Supplementary Note: Side-chain substitutions in a two-helix minibinder against an Acinetobacter endopeptidase

The target is an endopeptidase from Acinetobacter, and the sequence shown may be one domain of it. Its binding site poses a mixed chemical problem. The surface is built from helices and offers a long, shallow strip of small and aliphatic side chains, interrupted by tyrosines and bordered by charged residues of both signs. A binder must cover the greasy strip without stranding polar groups, and must meet the charges at the border sensibly. Both the structures and the outcomes described here are computed; no binding has been measured, so every ranking is a prediction.

Target sequence: MNWYLIWKYKHWIAIAVLSFMYLGQVAYTNHLGGELRTAEAKHQAYIDNQEKLLVLARADAAVKEKQWSEQLLKAERNYNVRIKQIAADAASAQSAADSLSKQLDTAKSRMSTAPRETIIKYVNTSSDILKECVAEYRTLAEAADGHAADAKRLIDAWPSE

Starting minibinder sequence: DEKEEAIEEIRKYIRRIKDVFDKLEKAKKKLQKLADDGDKDKKNDKKFKETLDEYIDLAEEFIDLVKKLIEALKKLAQ

Backbone model:
């Protein structure tokens, strides 16, 4: 149906193909020359970027070393504050332990003649007190472990040999 | 170093305190079971007294460990 139109456009199709091939050749040559200039610019930008990254890495390392030292100092202060708070609470715990020791000594002399109900009540009460002590000293162990773990993590990650 | 050795000593005492407390809980449960069985025969009474003596001995050990832990904490806080 459009056979005549195809024949009439044959020269135009050939011109379009040749123009496209010529423009493709010119674009490829410009691309290749642009690629060379871009490669030179990319190489120089790469060198400049590597120098910039090295400077930033050195600055970042210095900032991290300062932050690291400050974090370690802060962790040491927080640990000392927690230890002093726990030592103050330990004075309370020492008084409770001394009171329990006195009660245990008294109960020891009375237990051989005491009814079982009295003995069980004492055992339950003393066990609850001891459980409270364990929970308190578990909190201390976690605080001490947390400080030691934080210090070790910072020391292990320290960049110097 | 010196602080790390002190912290490790404290951790050791806390672990031993936990072990002694676990034994105390077991002795407490034995005492409760012997009391709940309710029979005051000589065998039950003897076992109750032996378990009570064990509980008291463990409680004394617990208190001694707590006192040692407190002394270690005072040294660390200096």
């Amino acid at each position: 149906m459009n056979w005549y139109l195809i024949w009439k456009y044959k020269h135009w199709i050939a011109i379009a193909v040749l123009s496209f091939m010529y423009l493709g050749q010119v674009a490829y040559t410009n691309h290749l020359g642009g690629e060379l200039r871009t490669a030179e610019a990319k190489h120089q930008a790469y060198i400049d970027n590597q120098e910039k990254l090295l400077v930033l890495a050195r600055a970042d390392a210095a900032v991290k070393e300062k932050q690291w030292s400050e974090q370690l100092l802060k962790a040491e202060r927080n640990y000392n504050v927690r230890i002093k708070q726990i030592a103050a609470d330990a004075a309370s715990a020492q008084s409770a332990a001394d009171s329990l020791s006195k009660q245990l000594d008294t109960a020891k002399s009375r237990m051989s003649t005491a009814p079982r109900e009295t003995i069980i009540k004492y055992v339950n009460t003393s066990s609850d007190i001891l459980k409270e002590c364990v929970a308190e000293y578990r909190t201390l162990a976690e605080a001490a472990d947390g400080h030691a773990a934080d210090a070790k993590r910072l020391i292990d990650a320290w960049p110097s040999e | 170093d010196e602080k790390e050795e002190a912290i490790e000593e404290i951790r050791k005492y806390i672990r031993r305190i936990k072990d002694v407390f676990d034994k105390l809980e077991k002795a407490k449960k034995k005492l409760q079971k012997l009391a709940d069985d309710g029979d005051k025969d000589k065998k039950n009474d003897k076992k109750f007294k032996e378990t009570l003596d064990e509980y008291i001995d463990l409680a004394e050990e617990f208190i001694d460990l707590v006192k040692k832990l407190i002394e270690a904490l005072k040294k660390l806080a200096q």

The minibinder is a pair of helices joined by a loop. In the starting model, its Phe21, Phe48, Leu52, Ile63 and Ile70 cover apolar parts of the target, while its Asp45, Glu60, Lys67 and Arg11 pair with target Arg116, Lys108, Asp98 and Asp145. Each variant below is compared with the parent, meaning the best design up to that point.

Variant 1. Per the model, asparagine 44 to tyrosine probably lowers affinity for the target. Residue 44 lies at the start of the binder's second helix, where the parent's Asn44 hydrogen-bonds to target Arg116. The modelled position of Tyr44 is too uncertain to assign it any contact. A plausible reason is that the larger aromatic side chain cannot replace the small polar partner beside the arginine. The parent is retained.

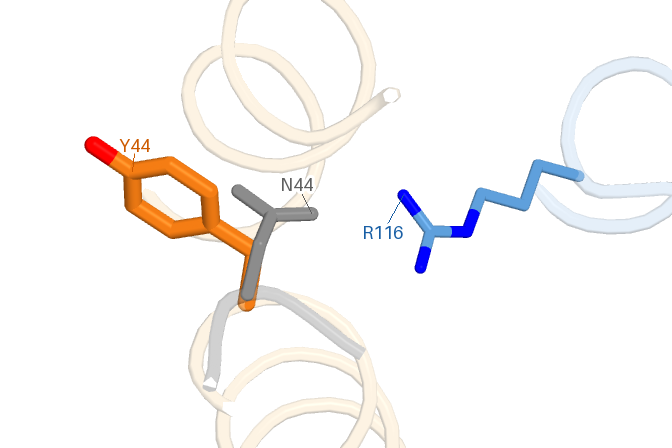
Asparagine 44 to tyrosine beside target Arg116, with the old side chain in gray, the new one in orange and the target residue in blue. Only one of the repeated predictions is pictured each time, with dashes for its possible hydrogen bonds; the text follows the consensus of the predictions, so the two can differ.

Variant 2. The variant combining lysine 40 to leucine with tyrosine 55 to proline looks like a far worse binder than the parent, by prediction. Lys40 is in the loop and has no steady partner on the target. Tyr55, midway along the second helix, packs against target Val123 and hydrogen-bonds to the backbone of Val123 and Ser127 and to Ser126. Neither replacement can be placed reliably. Proline disfavors the middle of a helix, which may explain much of the loss, but this pair alone cannot divide the blame. The parent stays.

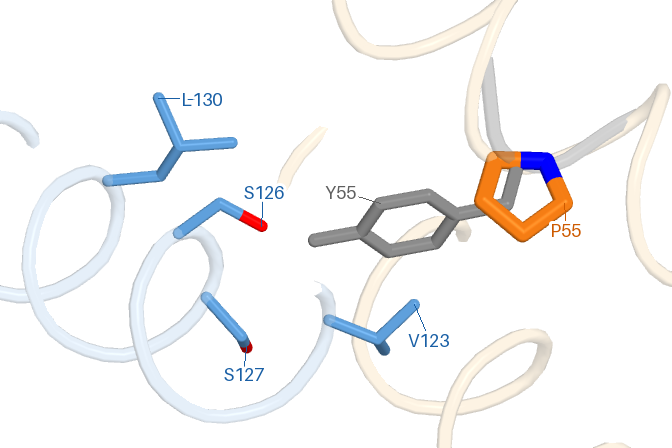
Tyrosine 55 to proline near target Val123, Ser126, Ser127 and Leu130, with the variant laid onto the earlier design's pose.

Variant 3. Isoleucine 56 to phenylalanine, when placed in the parent, is predicted to shift binding to the target favorably. Ile56 sits on the second helix and touches target Lys108 and Met111. Phe56 keeps both contacts and adds Leu104, Ala107 and Tyr122; elsewhere, the binder's Gln32 now packs on target Ile120. The larger aromatic side chain probably covers more of this mostly apolar pocket. This variant becomes the new parent.

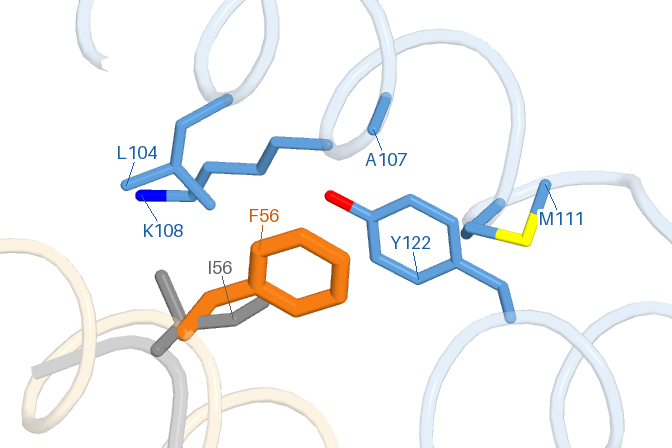
Isoleucine 56 to phenylalanine among target Leu104, Ala107, Lys108, Met111 and Tyr122.

Variant 4. When lysine 28 to glutamine and isoleucine 70 to valine are introduced together into the parent, predicted binding is left essentially unchanged. On the first helix, Lys28 packs on target Val123 and Asn124; Gln28 keeps Val123 and hydrogen-bonds to Asn124 and Ser127. Near the end of the second helix, Val70 keeps Ala93 and Gln94 but gives up Ala90. Some neighboring hydrogen bonds also rearrange. New polar contacts may offset the slightly smaller apolar one, though the pair cannot show this separately. The parent is kept.

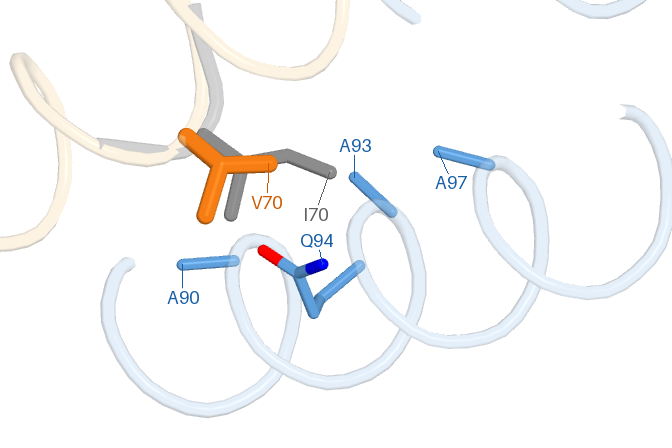
Isoleucine 70 to valine near target Ala90, Ala93, Gln94 and Ala97.

Variant 5. Per the model, tyrosine 55 to proline probably lowers affinity for the target by a large margin. Here the mutation stands alone, in a parent that already carries Phe56. Tyr55 again supplies packing on target Val123 and hydrogen bonds to Ser126 and to the backbone of Val123 and Ser127, and Pro55 has no dependable placement. Proline lacks the aromatic ring and hydroxyl and tends to disrupt helices, so this one change is enough to account for a severe predicted loss. The parent is unchanged.

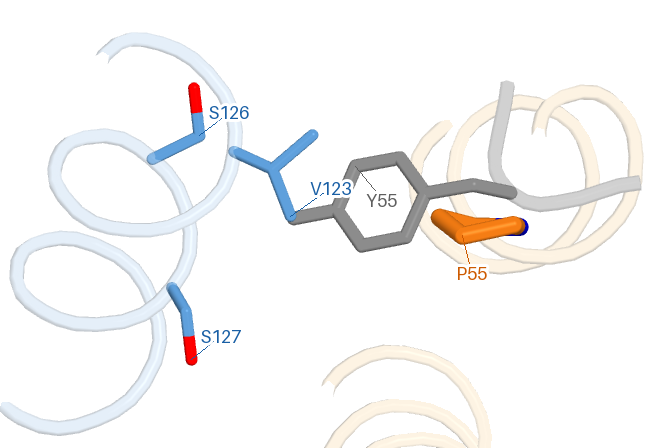
Tyrosine 55 to proline beside target Val123, Ser126 and Ser127.

Variant 6. The variant carrying leucine 31 to serine and isoleucine 70 to glutamate looks like a worse binder than the parent, as predicted. Leu31, on the first helix, packs on target Val123, whereas Ser31 makes only marginal contact with Val123 and Ile120. Ile70 rests on target Ala90, Ala93 and Gln94, whereas Glu70 retains only Gln94. Both mutations put polar groups where the target is largely apolar, a likely cause of the loss, but their shares are not separable. The parent remains.

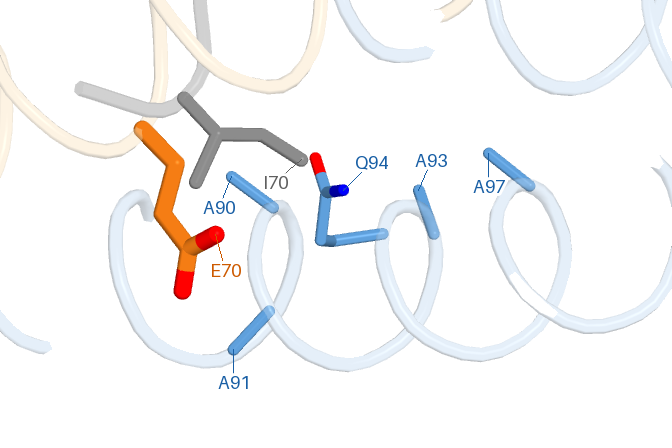
Isoleucine 70 to glutamate near target Ala90, Ala91, Ala93, Gln94 and Ala97.

Variant 7. Phenylalanine 21 to lysine with phenylalanine 48 to lysine, when placed in the parent, is predicted to shift binding to the target strongly in the unfavorable direction. Phe21, on the first helix, covers target Leu130, Lys131 and Val134; Phe48, on the second, covers Arg116, Ile119 and Ile120. Neither lysine has a trustworthy position. Two aromatic anchors are exchanged for positive charges in areas that already contain target Lys131 and Arg116, so lost burial and charge repulsion may both contribute. Which position matters more is unknown. The parent stays.

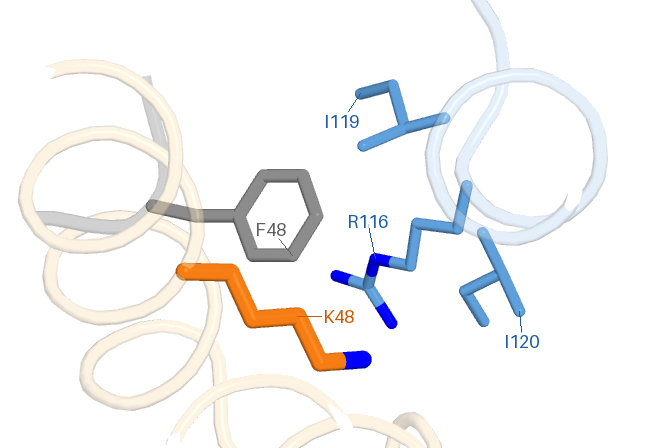
Phenylalanine 48 to lysine near target Arg116, Ile119 and Ile120.

Variant 8. When isoleucine 7 to valine is introduced into the parent, predicted binding is left essentially unchanged. Residue 7 is near the beginning of the first helix, at the edge of the interface. Ile7 only grazes target Asp145 and Ala148, and Val7 only grazes Asp145. Because the original contact is so slight, trimming the side chain probably has little to cost. The parent is retained.

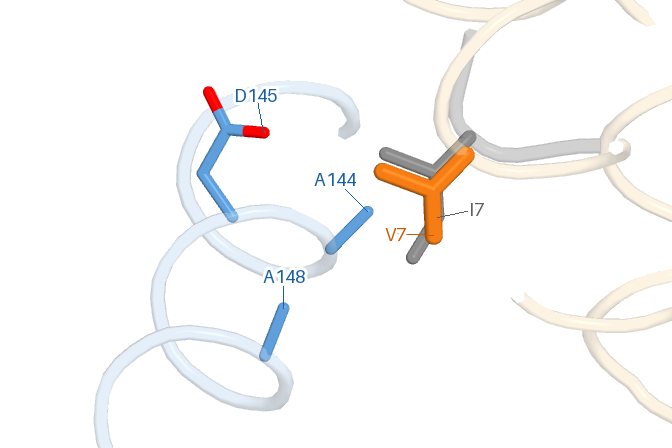
Isoleucine 7 to valine near target Ala144, Asp145 and Ala148.

Variant 9. Per the model, lysine 18 to glutamate combined with tyrosine 55 to phenylalanine probably does not alter affinity for the target. Lys18, on the first helix, lies loosely beside target Arg138, a residue of the same charge; Glu18 forms a salt bridge with it. Phe55 gives up the hydrogen bonds of Tyr55 to Ser126 and to the backbone of Val123 and Ser127, but still packs on Val123. The new charge pair may compensate for the lost hydroxyl, or each effect may be small. The parent is kept.

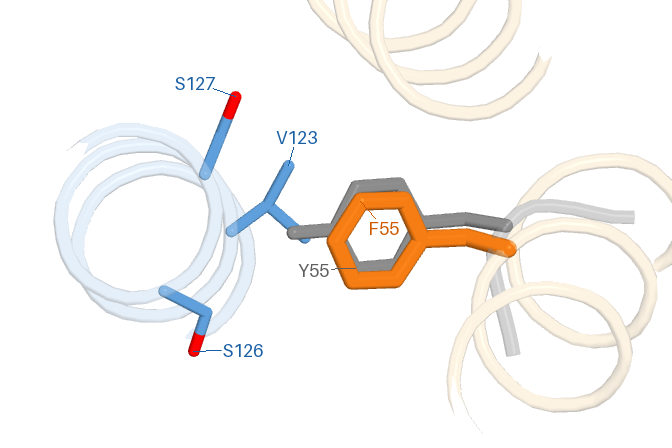
Tyrosine 55 to phenylalanine near target Val123, Ser126 and Ser127.

Variant 10. The leucine 76 to tyrosine variant looks like a better binder than the parent, by prediction. Residue 76 is near the end of the second helix. Leu76 packs on target Ile83, whereas Tyr76 packs instead on Ala144, His147 and Ala148 and hydrogen-bonds to His147 and to the backbone of Ala148. The binder's Ile7 gains target Ala144, while its Leu73 loses Ile86. Tyrosine plausibly suits this mixed patch because it offers both an aromatic face and a polar group. This variant becomes the parent.

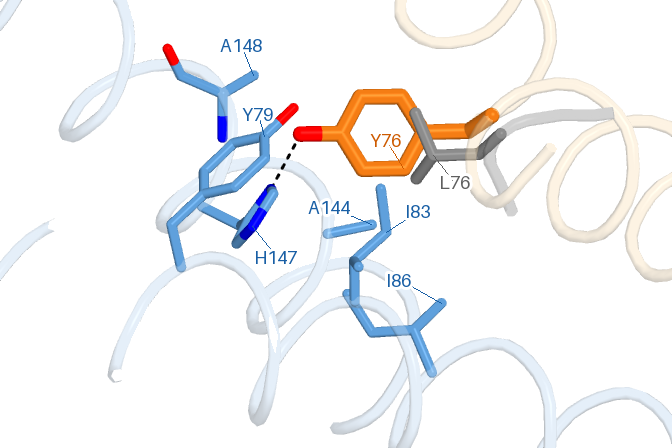
Leucine 76 to tyrosine near target Tyr79, Ile83, Ile86, Ala144, His147 and Ala148.

Variant 11. Glutamine 32 to asparagine, when placed in the parent, is predicted to leave binding to the target where it was. Gln32, toward the end of the first helix, packs on target Ile120 and hydrogen-bonds to Asn124. Asn32 does both as well, and the binder's Lys28 additionally touches Asn124. The two side chains share the same amide chemistry, which probably explains the similar result. The parent is unchanged.

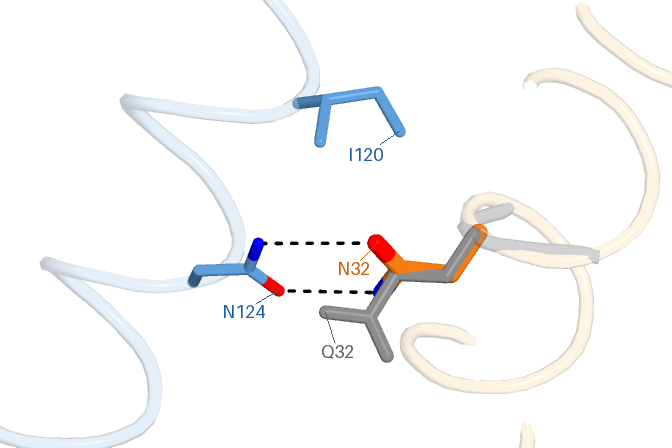
Glutamine 32 to asparagine near target Ile120 and Asn124.

Variant 12. When aspartate 39 to asparagine is introduced into the parent, predicted binding is left essentially unchanged. Residue 39 belongs to the loop between the helices, and neither Asp39 nor Asn39 has a lasting contact with the target. Removing a negative charge this far from any partner would be expected to matter little. The parent stays.

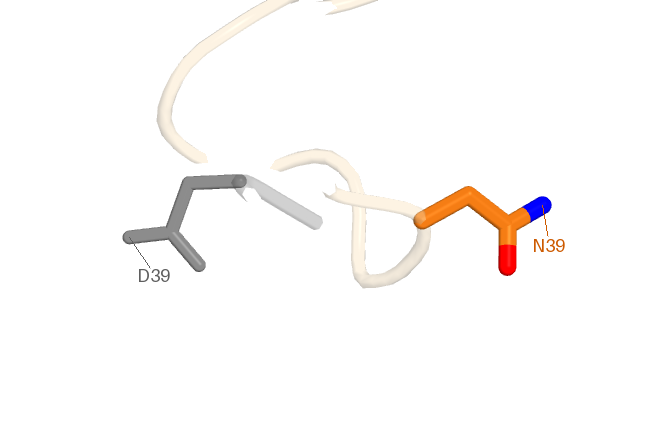
Aspartate 39 to asparagine in the binder's loop, with the old binder laid onto the new pose and no target residue close enough to be drawn.

Variant 13. Per the model, aspartate 45 to glutamine probably does not alter affinity for the target. Asp45, in the first turn of the second helix, forms a salt bridge with target Arg116; neutral Gln45 merely skims that arginine. The lost charge pair might be expected to hurt. One possible reason that it does not is that the binder's neighboring Asn44 also serves Arg116. The parent remains.

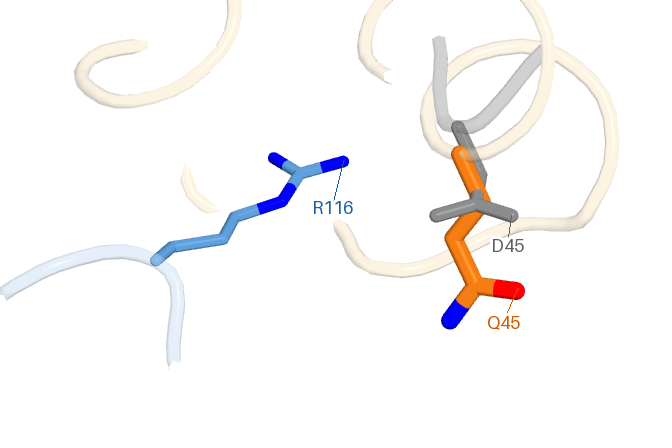
Aspartate 45 to glutamine beside target Arg116.

Variant 14. The glutamate 60 to asparagine variant looks like neither a better nor a worse binder than the parent, as predicted. Glu60, on the second helix, packs on target Leu104 and bridges to Lys108, but also sits near the like-charged Asp105. Asn60 keeps only the Leu104 contact. Losing an attraction and a repulsion together may roughly balance. The parent is retained.

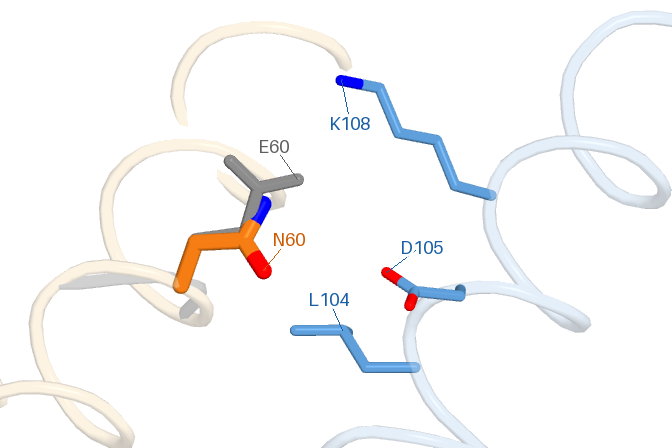
Glutamate 60 to asparagine near target Leu104, Asp105 and Lys108.

Variant 15. Isoleucine 7 to valine with phenylalanine 56 to aspartate, when placed in the parent, is predicted to leave binding to the target where it was. Ile7 now packs on target Ala144 and Ala148, while Val7 makes only glancing contact with Asp145 and Ala148. Phe56 spans Leu104, Ala107, Lys108, Met111 and Tyr122; Asp56 keeps Lys108 and hydrogen-bonds to Tyr122. The binder's Ala59 and Glu60 also lose Leu104. With so much packing gone, the contacts do not readily explain a neutral result, although the new polar contact may help. The parent is kept.

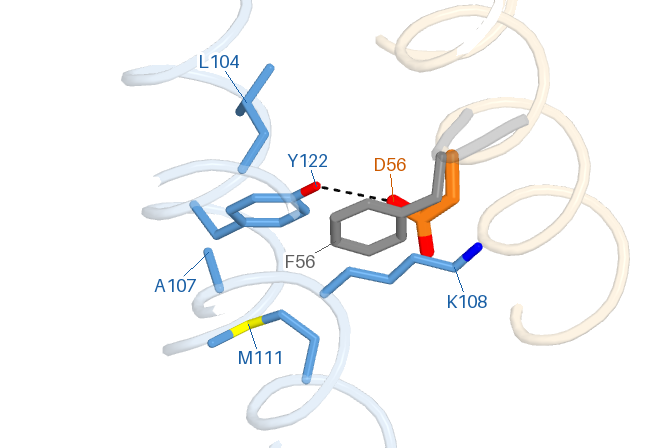
Phenylalanine 56 to aspartate among target Leu104, Ala107, Lys108, Met111 and Tyr122.

Variant 16. When alanine 35 to asparagine and leucine 69 to phenylalanine are introduced together into the parent, predicted binding is improved. Residue 35, near the end of the first helix, packs on target Ile120 before and after. On the second helix, Leu69 touches only target Tyr137, whereas Phe69 reaches Tyr137, Leu140 and Ala141. Meanwhile the binder's Lys67 loses its salt bridge with target Asp98. The broader aromatic contact is a likely contributor, but the gain belongs to the pair. This variant becomes the parent.

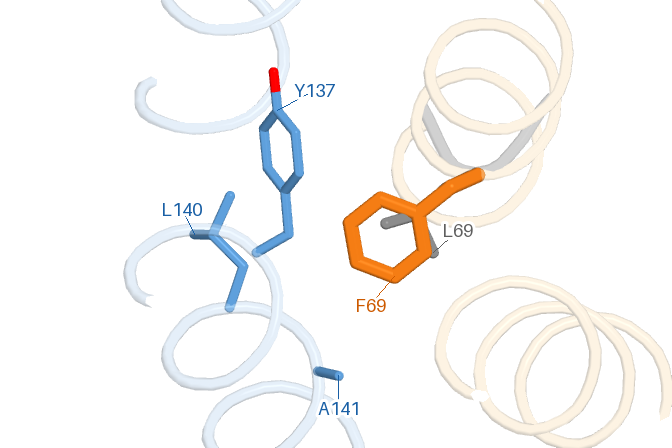
Leucine 69 to phenylalanine near target Tyr137, Leu140 and Ala141.

Variant 17. Per the model, isoleucine 70 to leucine probably does not alter affinity for the target. Both side chains pack on target Ala93 and Gln94 from the later part of the second helix. They are equal in size and similarly apolar, which fits the unchanged prediction. The parent is unchanged.

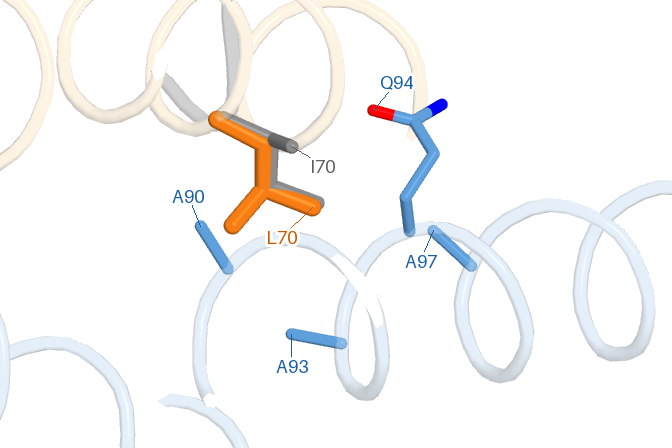
Isoleucine 70 to leucine near target Ala90, Ala93, Gln94 and Ala97.

Variant 18. The lysine 18 to glutamate variant looks like neither a better nor a worse binder than the parent, by prediction. Tested alone, the mutation again replaces a like-charge approach to target Arg138 with a salt bridge. The electrostatics look better, yet no gain is predicted; perhaps the pair is too exposed to solvent to contribute much. The parent stays.

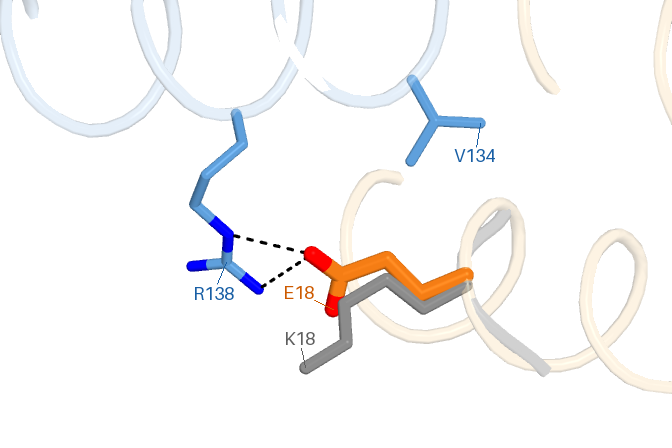
Lysine 18 to glutamate near target Val134 and Arg138.

Variant 19. Isoleucine 70 to tryptophan, when placed in the parent, is predicted to shift binding to the target unfavorably. Ile70 packs on target Ala93 and Gln94; Trp70 leaves Gln94 but touches Asp89, Ala90, Ala93, Tyr137 and Leu140. The binder's Leu73 loses Ala90, and its Glu25 loses a hydrogen bond to Ser127. The longer contact list does not explain the decline. Tryptophan's bulk may force neighboring parts of the interface to adjust. The parent is retained.

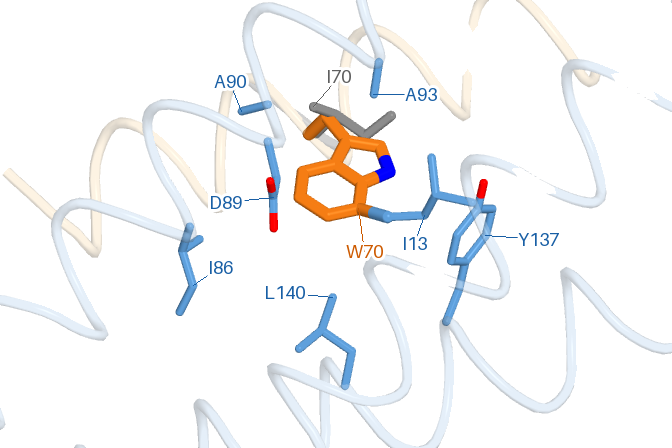
Isoleucine 70 to tryptophan near target Ile13, Ile86, Asp89, Ala90, Ala93, Tyr137 and Leu140, with the old binder laid onto the new pose.

The overall best design is therefore the parent established by variant 16. It carries phenylalanine 56, tyrosine 76, asparagine 35 and phenylalanine 69, and is predicted to bind far better than the starting design.

Final minibinder sequence: DEKEEAIEEIRKYIRRIKDVFDKLEKAKKKLQKLNDDGDKDKKNDKKFKETLDEYFDLAEEFIDLVKKFIEALKKYAQ

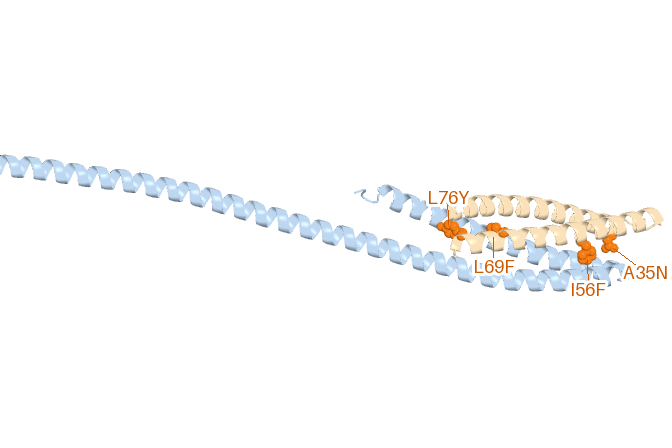
The whole final complex, with the target in pale blue, the binder in pale orange and the side chains that differ from the start as orange spheres.

Taken together, the predictions favor a binder that keeps a continuous apolar seam and places aromatic residues where the target offers room. Phe21 and Phe48 appear to be anchors: changing both to lysine is severely damaging, though neither is tested alone. Position 55 needs a residue compatible with a helix. Proline is ruinous there, while phenylalanine is tolerated alongside glutamate 18, so the ring on target Val123 may matter more than the tyrosine's hydrogen bonds. Position 70 suits a mid-sized aliphatic side chain: leucine matches isoleucine, valine does so alongside glutamine 28, and tryptophan is worse. Glutamate 70 also fares poorly, but only together with serine 31.

Tyrosine is favored at position 76, where it can both pack and hydrogen-bond near target His147 and Ala148. Phenylalanine improves on isoleucine at position 56, yet aspartate, paired with valine 7, performs about as well as phenylalanine, so an aromatic is not strictly required. Phenylalanine 69 is promising, with its credit shared with asparagine 35.

The polar border is more forgiving. Changes at positions 18, 32, 45 and 60 are predicted to be neutral even when a salt bridge appears or disappears, and the loop's Asp39 is equally permissive. Asparagine 44 is the exception, since tyrosine there is unfavorable beside target Arg116. The predictions thus advise against proline within the helix, lysines in place of the phenylalanine anchors and excessive bulk at position 70, and they give little reason to expect a gain from an added charge pair alone.